The starting design is a 74-residue minibinder that rests its first and third helices against a putative bacterial tRNA (cytidine(34)-2'-O)-methyltransferase.

Target sequence: MHIVLVEPEIPPNTGNIARLCAATKTPLHLIKPLGFSLEDRYLKRAGLDYWKHVELKIWNSWQEYRENMPNRLVLSSARRGQALHEFKFEADDALVFGCETQGLPEYVLECSEHRVRIPIWGEVRSLNLANSAGIILYQGLHSAGLLP

Starting binder: GPTLEQLLIFFEETQDGMSVDLEDEFGISPDSPKFKEFRKRMDEVREYVKKNAEKLTKQSLFNELLAIFEAALQ

Modelled complex:
């Protein structure tokens, strides 16, 4: 099971997801373009150390990622998809998240019918990307029998 | 270019993440003068974004937020 961030834009969010991946030994895949650099002054000052513990791959494009990674794609969606607790995850699922301001691009959406939604019944319409990644990863690990 | 809505999402999530890091990674208390100044400057940037979105890119906005964050570490 691995996480894919498609065109991530906000350095603190990607930093928090990298920390999540380090803590769970989950491979992290970033699809360019990135809204930041890994050499960014912020990432160097705020959270350098846990990047060393992340199995990280950076891809020049979605096509390059797809040509090399045959995994089943499970797309995170704020508005559409099967409720998280009803979705059946598999051990080799790629958990795919869109950029913070626009979500998943159409060329990614066309690649999979597997879509998962975190139910929200409170006074907000969406969750922060890093929070969504943590919630979906842990449910995915639990559902696939990968939690220690 | 980014819309006002996109710039406000970008701003709020970035400054919130920076706020958490000031306390958790750098031990700067939310009650400290440095943290209070950080908040004040972030409030000023929020108002600037609301009035001047057409002059901003995500990169130019991030550079300003980073300068504020670095000042809080001085």
């Amino acid at each position: 099971m691995h996480i894919v961030l498609v065109e991530p834009e906000i350095p603190p969010n990607t930093g928090n997801i990298a920390r999540l991946c380090a803590a769970t030994k989950t491979p992290l895949h970033l699809i360019k373009p990135l809204g930041f650099s890994l050499e960014d002054r912020y990432l160097k000052r705020a959270g350098l150390d846990y990047w060393k513990h992340v199995e990280l791959k950076i891809w020049n494009s979605w096509q390059e990622y797809r040509e090399n990674m045959p995994n089943r794609l499970v797309l995170s969606s704020a508005r559409r998809g099967q409720a998280l607790h009803e979705f059946k995850f598999e051990a080799d699922d790629a958990l795919v998240f869109g950029c913070e301001t626009q979500g998943l691009p159409e060329y990614v959406l066309e690649c999979s019918e597997h879509r998962v939604r975190i139910p929200i019944w409170g006074e907000v319409r969406s969750l922060n990307l890093a929070n969504s990644a943590g919630i979906i990863l842990y449910q995915g690990l639990h559902s696939a029998g990968l939690l220690p | 270019g980014p819309t006002l809505e996109q710039l406000l999402i970008f701003f709020e999530e970035t400054q919130d993440g920076m706020s958490v890091d000031l306390e958790d990674e750098f031990g700067i208390s939310p009650d400290s003068p440095k943290f209070k100044e950080f908040r004040k400057r972030m409030d000023e940037v929020r108002e600037y974004v609301k009035k001047n979105a057409e002059k901003l890119t995500k990169q130019s906005l991030f550079n300003e937020l980073l300068a504020i964050f670095e000042a809080a570490l001085q």

On binder helix 1, Gln6 and Ile9 meet target Thr101, Phe10, Glu13 and Thr14 lie along target residues 9–13, and Glu25 pairs with target Arg19. Helix 3 runs from Lys58, beside target Glu9, to Glu70, beside target Arg41. Both helices contact target Tyr42. All structures and binding outcomes here are predictions, with no experimental measurements behind them.

## Round 1: Glu70→Lys

Binder Glu70 forms a salt bridge with target Arg41. Carrying Glu70→Lys, the binder is predicted to bind far worse than the starting design. No reliable pose emerges, probably because lysine brings positive charge up against arginine.

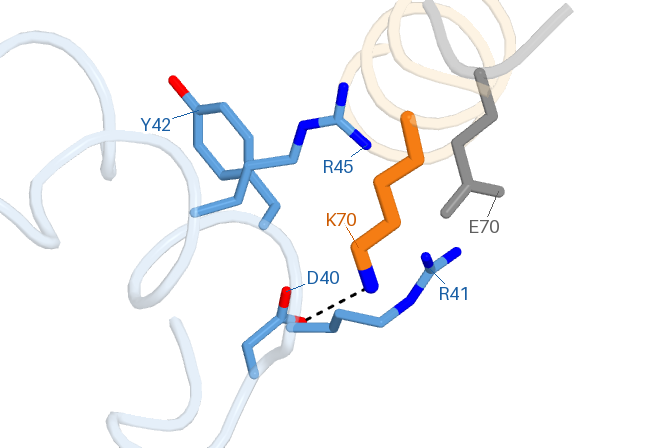
Glu70→Lys near target Arg41 and Arg45, with the old side chain gray, the new one orange and target residues blue. Only one of the repeated predictions is pictured each time, with dashes for its possible hydrogen bonds; the text counts only contacts that most of the models share.

## Round 2: Glu70→Asp

Glu70→Asp shortens the same partner of target Arg41 while keeping its charge. Relative to the starting design, predicted binding improves. Aspartate bridges to both Arg41 and Arg45 of the target, suggesting a better-placed carboxylate. This variant becomes the current lead.

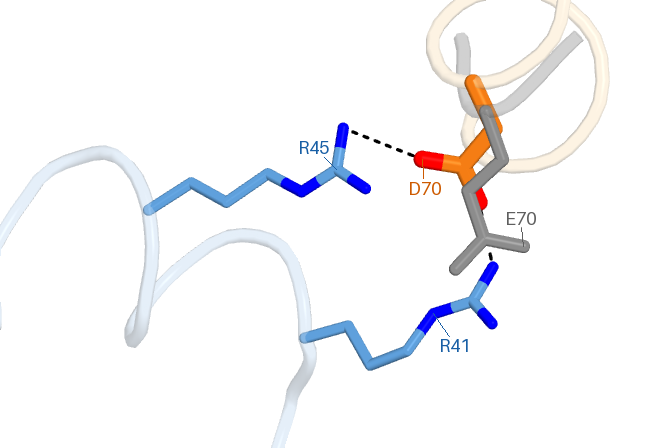
Glu70→Asp beside target Arg41 and Arg45.

## Round 3: Leu66→Phe

In the current lead, Leu66 rests against target Tyr42. Introducing Leu66→Phe increases the computed affinity, and the mutation is kept. The ring contacts target Arg41, Tyr42 and Arg45, plausibly because a broad aromatic face suits both tyrosine and arginine. Among the gains on helix 1, binder Asp21 acquires a hydrogen bond to target Asn16.

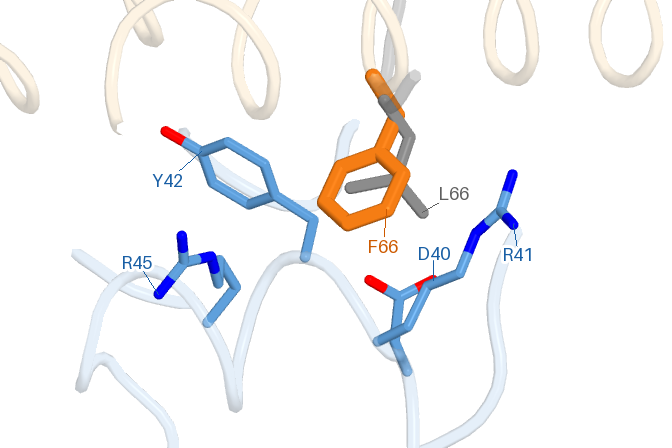
Leu66→Phe with target Arg41, Tyr42 and Arg45.

## Round 4: Asp21→Tyr

Binder Asp21 now hydrogen-bonds to target Asn16 and Tyr42. With Asp21→Tyr, predicted affinity is compromised. Tyrosine keeps the Asn16 bond and reaches target Leu48, but this apparently does not repay the lost bond to Tyr42.

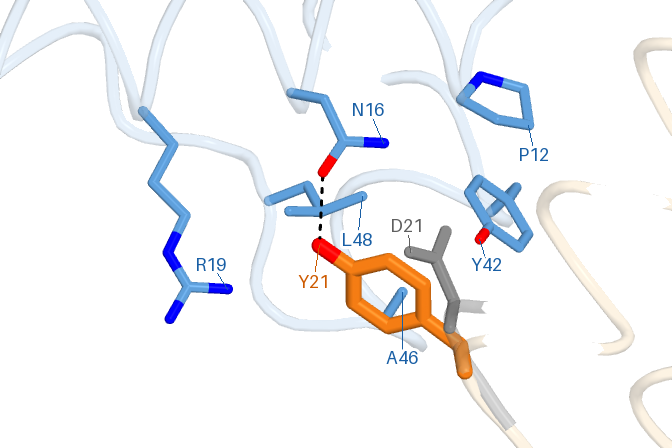
Asp21→Tyr among target Asn16, Tyr42 and Leu48.

## Round 5: Lys58→Thr

Binder Lys58 makes a salt bridge with target Glu9 and a hydrogen bond to target Thr101. For this binder, Lys58→Thr is expected to hinder binding. Threonine holds no lasting contact, presumably being too short to reach either partner.

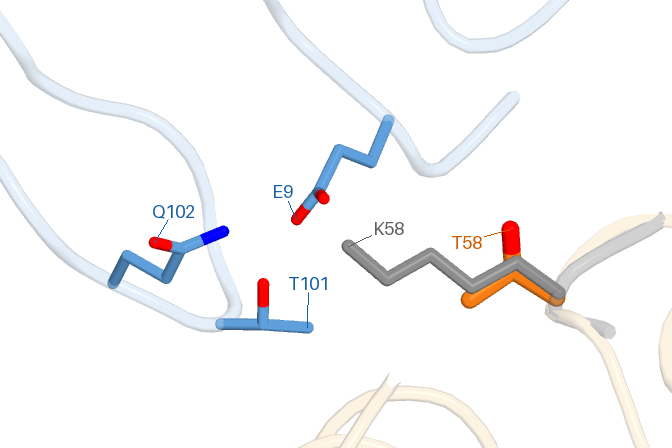
Lys58→Thr near target Glu9 and Thr101.

## Round 6: Phe62→Met

Binder Phe62 lies against target Pro11 and Tyr42. Carrying Phe62→Met, the binder is predicted to bind worse than the current lead. Methionine retains Pro11 but loses Tyr42, and several helix 1 contacts lapse, suggesting that the ring helps seat the binder.

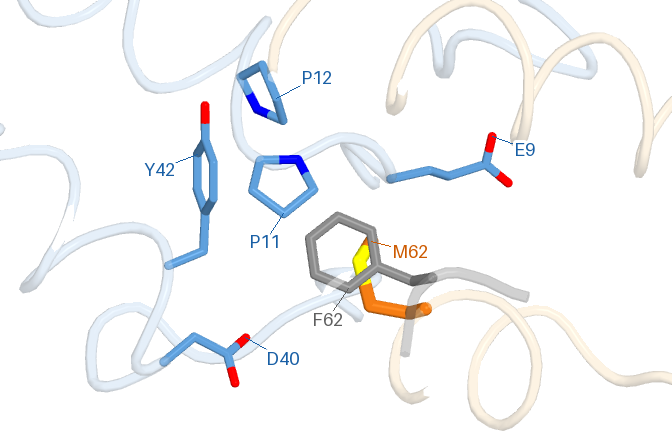
Phe62→Met with target Pro11, Pro12 and Tyr42.

## Round 7: Phe62→Ile

Phe62→Ile replaces the ring touching target Pro11 and Tyr42 with a branched chain. Relative to the current lead, modelled binding deteriorates. Isoleucine also reaches only Pro11, so hydrophobicity alone seems insufficient to span this site.

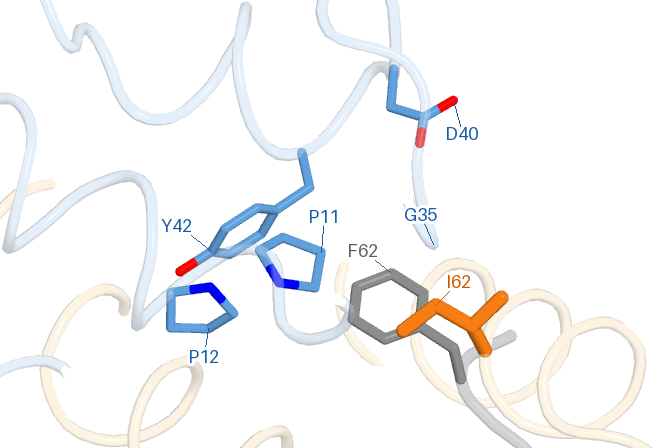
Phe62→Ile beside target Pro11 and Tyr42.

## Round 8: Asp70→Asn

In the current lead, Asp70 pairs only with target Arg45. Introducing Asp70→Asn decreases the predicted affinity. A hydrogen bond to Arg45 replaces the salt bridge, and since the side chains are similar in size, the missing charge is the likely cause.

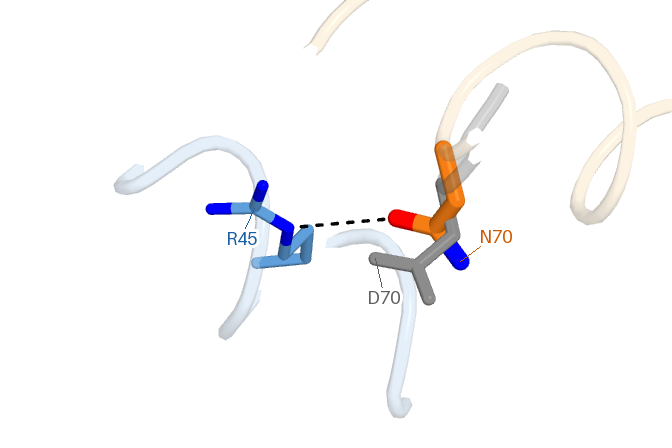
Asp70→Asn next to target Arg45.

## Round 9: Leu73→Gln

Binder Leu73 leans on target Arg45. With Leu73→Gln, computed affinity is compromised. Glutamine still touches Arg45, and although binder Glu13 loses contact with target Glu100, the local contacts do not explain the decline.

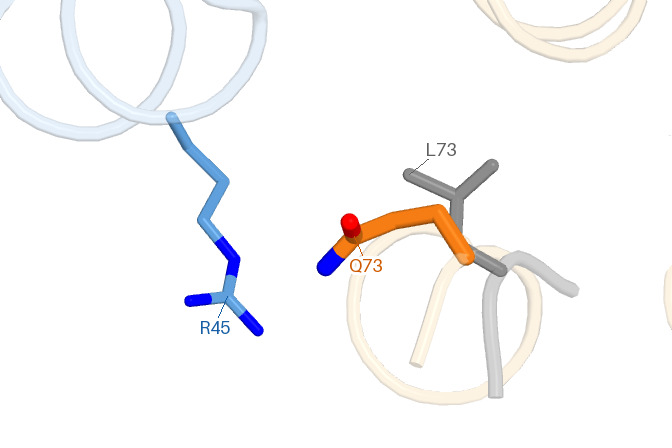
Leu73→Gln alongside target Arg45.

## Round 10: Met18→Pro

Binder Met18, within helix 1, contacts target Tyr42. Met18→Pro is predicted to hinder binding severely. The binder can no longer be placed with confidence, probably because proline lacks a backbone amide hydrogen and disrupts the helix.

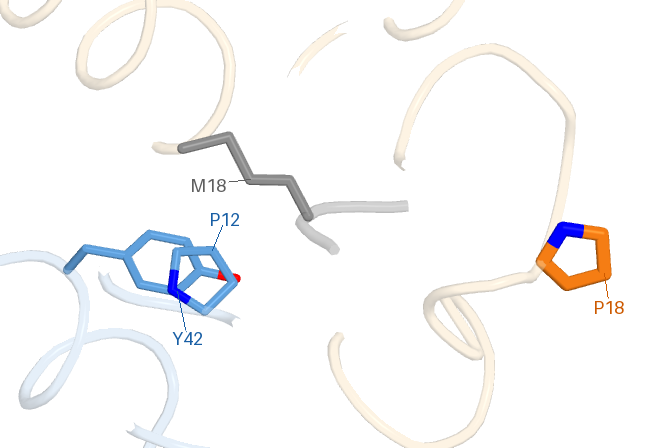
Met18→Pro laid onto the earlier design's pose, near target Pro12 and Tyr42.

## Round 11: Gly17→Phe

Binder Gly17 only grazes target Pro12 and Tyr42. Carrying Gly17→Phe, the binder is expected to bind far worse than the current lead. Its placement becomes uncertain; the helix may pass too close to the target here to admit a ring.

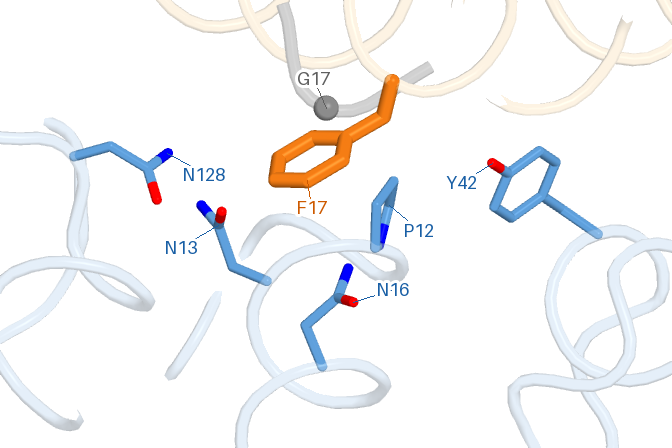
Gly17→Phe among target Pro12, Asn13, Asn16 and Tyr42.

## Round 12: Phe10→Thr

Phe10→Thr removes a binder ring that covers target Glu9, Ile10 and Thr101. Relative to the current lead, predicted binding deteriorates sharply. Threonine merely brushes Ile10 and Thr101, and nearby contacts rearrange, consistent with the loss of a packing anchor.

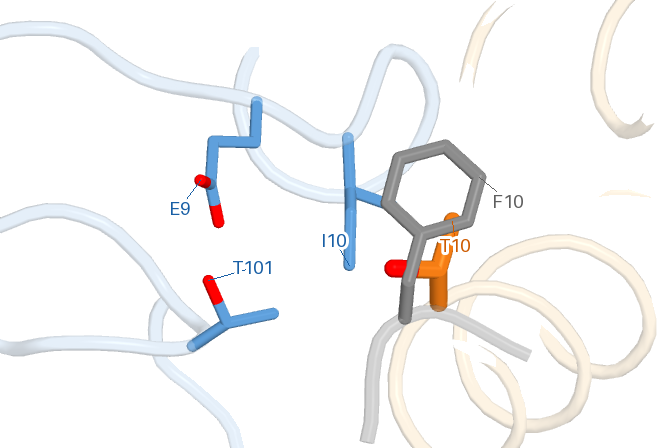
Phe10→Thr with target Glu9, Ile10 and Thr101.

## Round 13: Met18→Leu

Binder Met18 lays an unbranched chain against target Tyr42. Introducing Met18→Leu decreases the modelled affinity. Leucine touches both Tyr42 and Pro12 of the target, yet binder Glu13, Thr14 and Asp21 all lose contacts. Its branching may nudge helix 1 out of position.

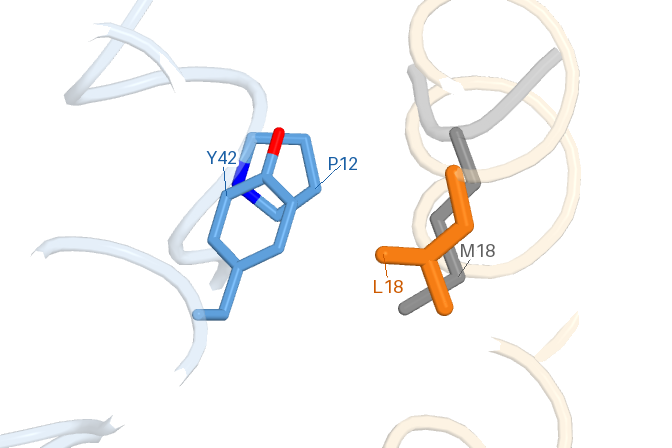
Met18→Leu beside target Pro12 and Tyr42.

## Round 14: Gln59→Tyr

Binder Gln59 makes marginal contact with target Gly35. With Gln59→Tyr, predicted affinity is compromised. Tyrosine finds no stable partner, while packing is gained on helix 3 and lost on helix 1. The binder may shift, but the cause is unclear.

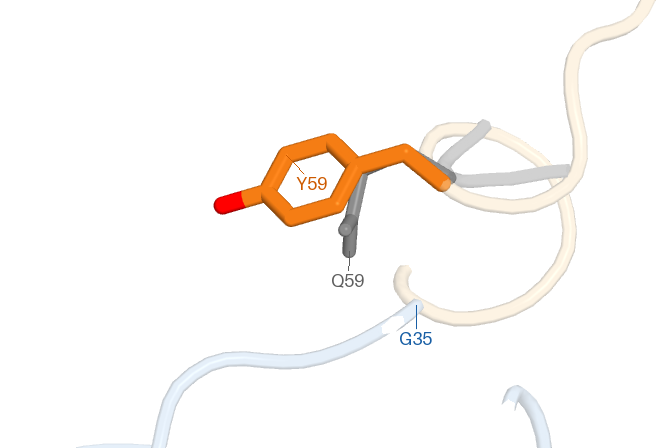
Gln59→Tyr near target Gly35.

## Round 15: Asp70→Lys

Asp70→Lys reverses the binder charge paired with target Arg45. The mutation is expected to hinder binding greatly. As with lysine in round 1, no dependable pose results, again suggesting repulsion by the target's arginines.

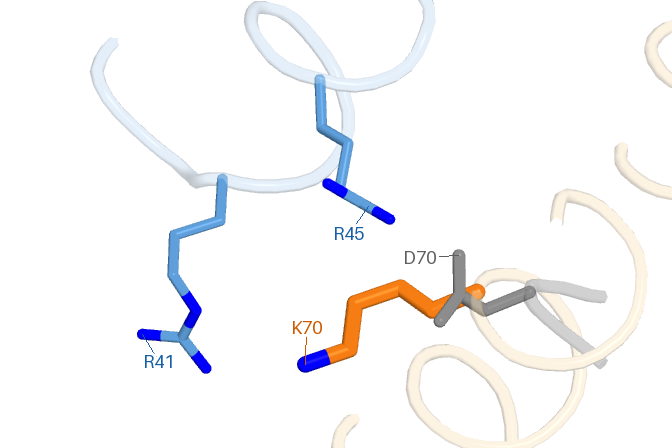
Asp70→Lys with target Arg41 and Arg45.

## Round 16: Asp70→Tyr

Asp70→Tyr exchanges the acidic partner of target Arg45 for a neutral ring. Carrying it, the binder is predicted to bind far worse than the current lead. Tyrosine makes no persistent contact, and several helix 1 contacts disappear. Added bulk probably compounds the loss of charge.

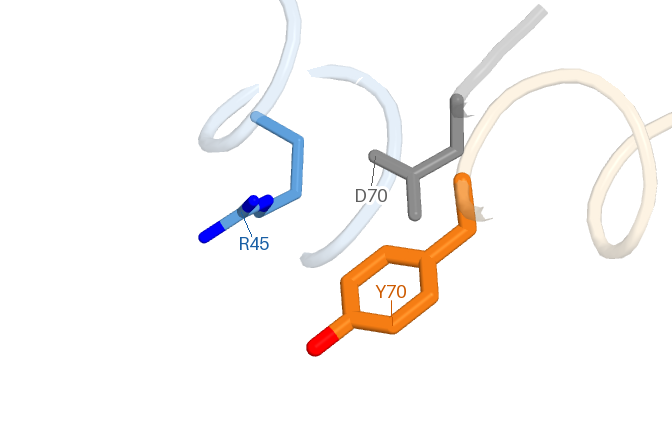
Asp70→Tyr beside target Arg45.

## Round 17: Asp21→Leu

Asp21→Leu puts a hydrocarbon where the binder hydrogen-bonds to target Asn16 and Tyr42. Relative to the current lead, computed binding deteriorates. Leucine contacts only target Leu48, and the lost bonds seem to outweigh new contacts from binder Glu13 to target Asn128 and Leu129.

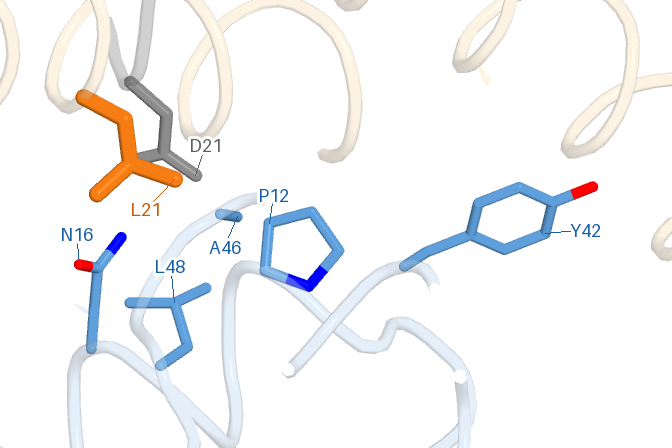
Asp21→Leu among target Asn16, Tyr42 and Leu48.

## Round 18: Glu13→Gln

Binder Glu13 hydrogen-bonds to target Asn13 and sits against target Glu100. Introducing Glu13→Gln greatly increases the predicted affinity, and the variant becomes the current lead. Glutamine keeps those contacts and adds hydrogen bonds to target Asn128 and the backbone of target Leu129. The neutral amide probably relieves repulsion from Glu100, and it can donate hydrogen bonds as well as accept them.

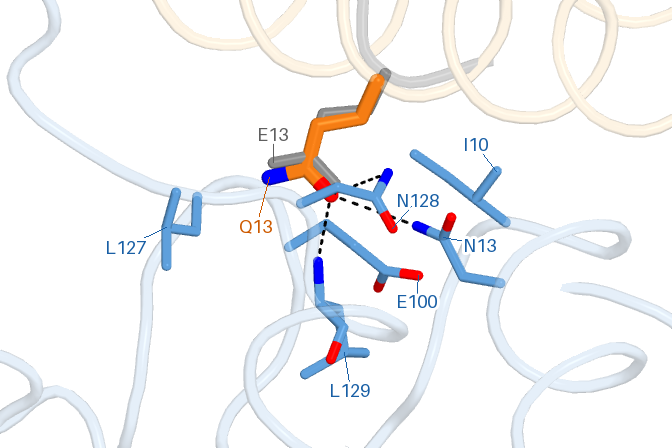
Glu13→Gln with target Asn13, Glu100, Asn128 and Leu129.

## Round 19: Asp21→Val

In the new lead, Asp21 still bonds to target Asn16 and Tyr42. With Asp21→Val, modelled affinity is severely compromised. Valine trades these bonds for packing against target Ala46 and Leu48, and binder Gln13 loses its bond to target Asn128. Valine's low helix propensity may add to the cost.

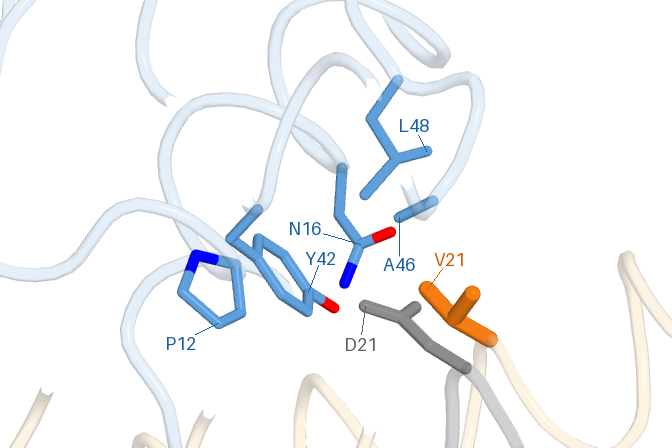
Asp21→Val near target Asn16, Tyr42, Ala46 and Leu48.

## The final design and the target's preferences

The best design carries Glu13→Gln + Leu66→Phe + Glu70→Asp and is predicted to bind far better than the start, with a confidently modelled interface.

Final binder: GPTLEQLLIFFEQTQDGMSVDLEDEFGISPDSPKFKEFRKRMDEVREYVKKNAEKLTKQSLFNELFAIFDAALQ

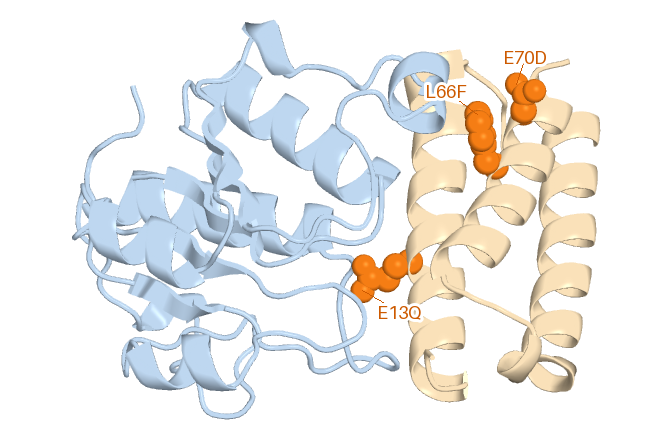
The whole final complex, with the target pale blue, the binder pale orange and the side chains that differ from the start as orange spheres.

The predictions favor aromatic packing at three binder positions: Phe10 on target Glu9, Ile10 and Thr101, Phe62 spanning target Pro11 and Tyr42, and Phe66 against target Arg41, Tyr42 and Arg45. They also prefer flexible Met18 on target Tyr42, and leucine over glutamine at binder position 73.

Around this packing, they favor polar side chains matched to their partners. Binder position 13 is best served by a neutral amide beside target Glu100, position 21 by an aspartate bonding to target Asn16 and Tyr42, position 58 by a lysine reaching target Glu9, and position 70 by a short acid facing the target's arginines.

The predictions disfavor positive or neutral residues at binder position 70, loss of the rings at 10 and 62, bulk at 17, proline at 18 and tyrosine at 59. They also count against trading the hydrogen bonds of position 21 for hydrophobic contact.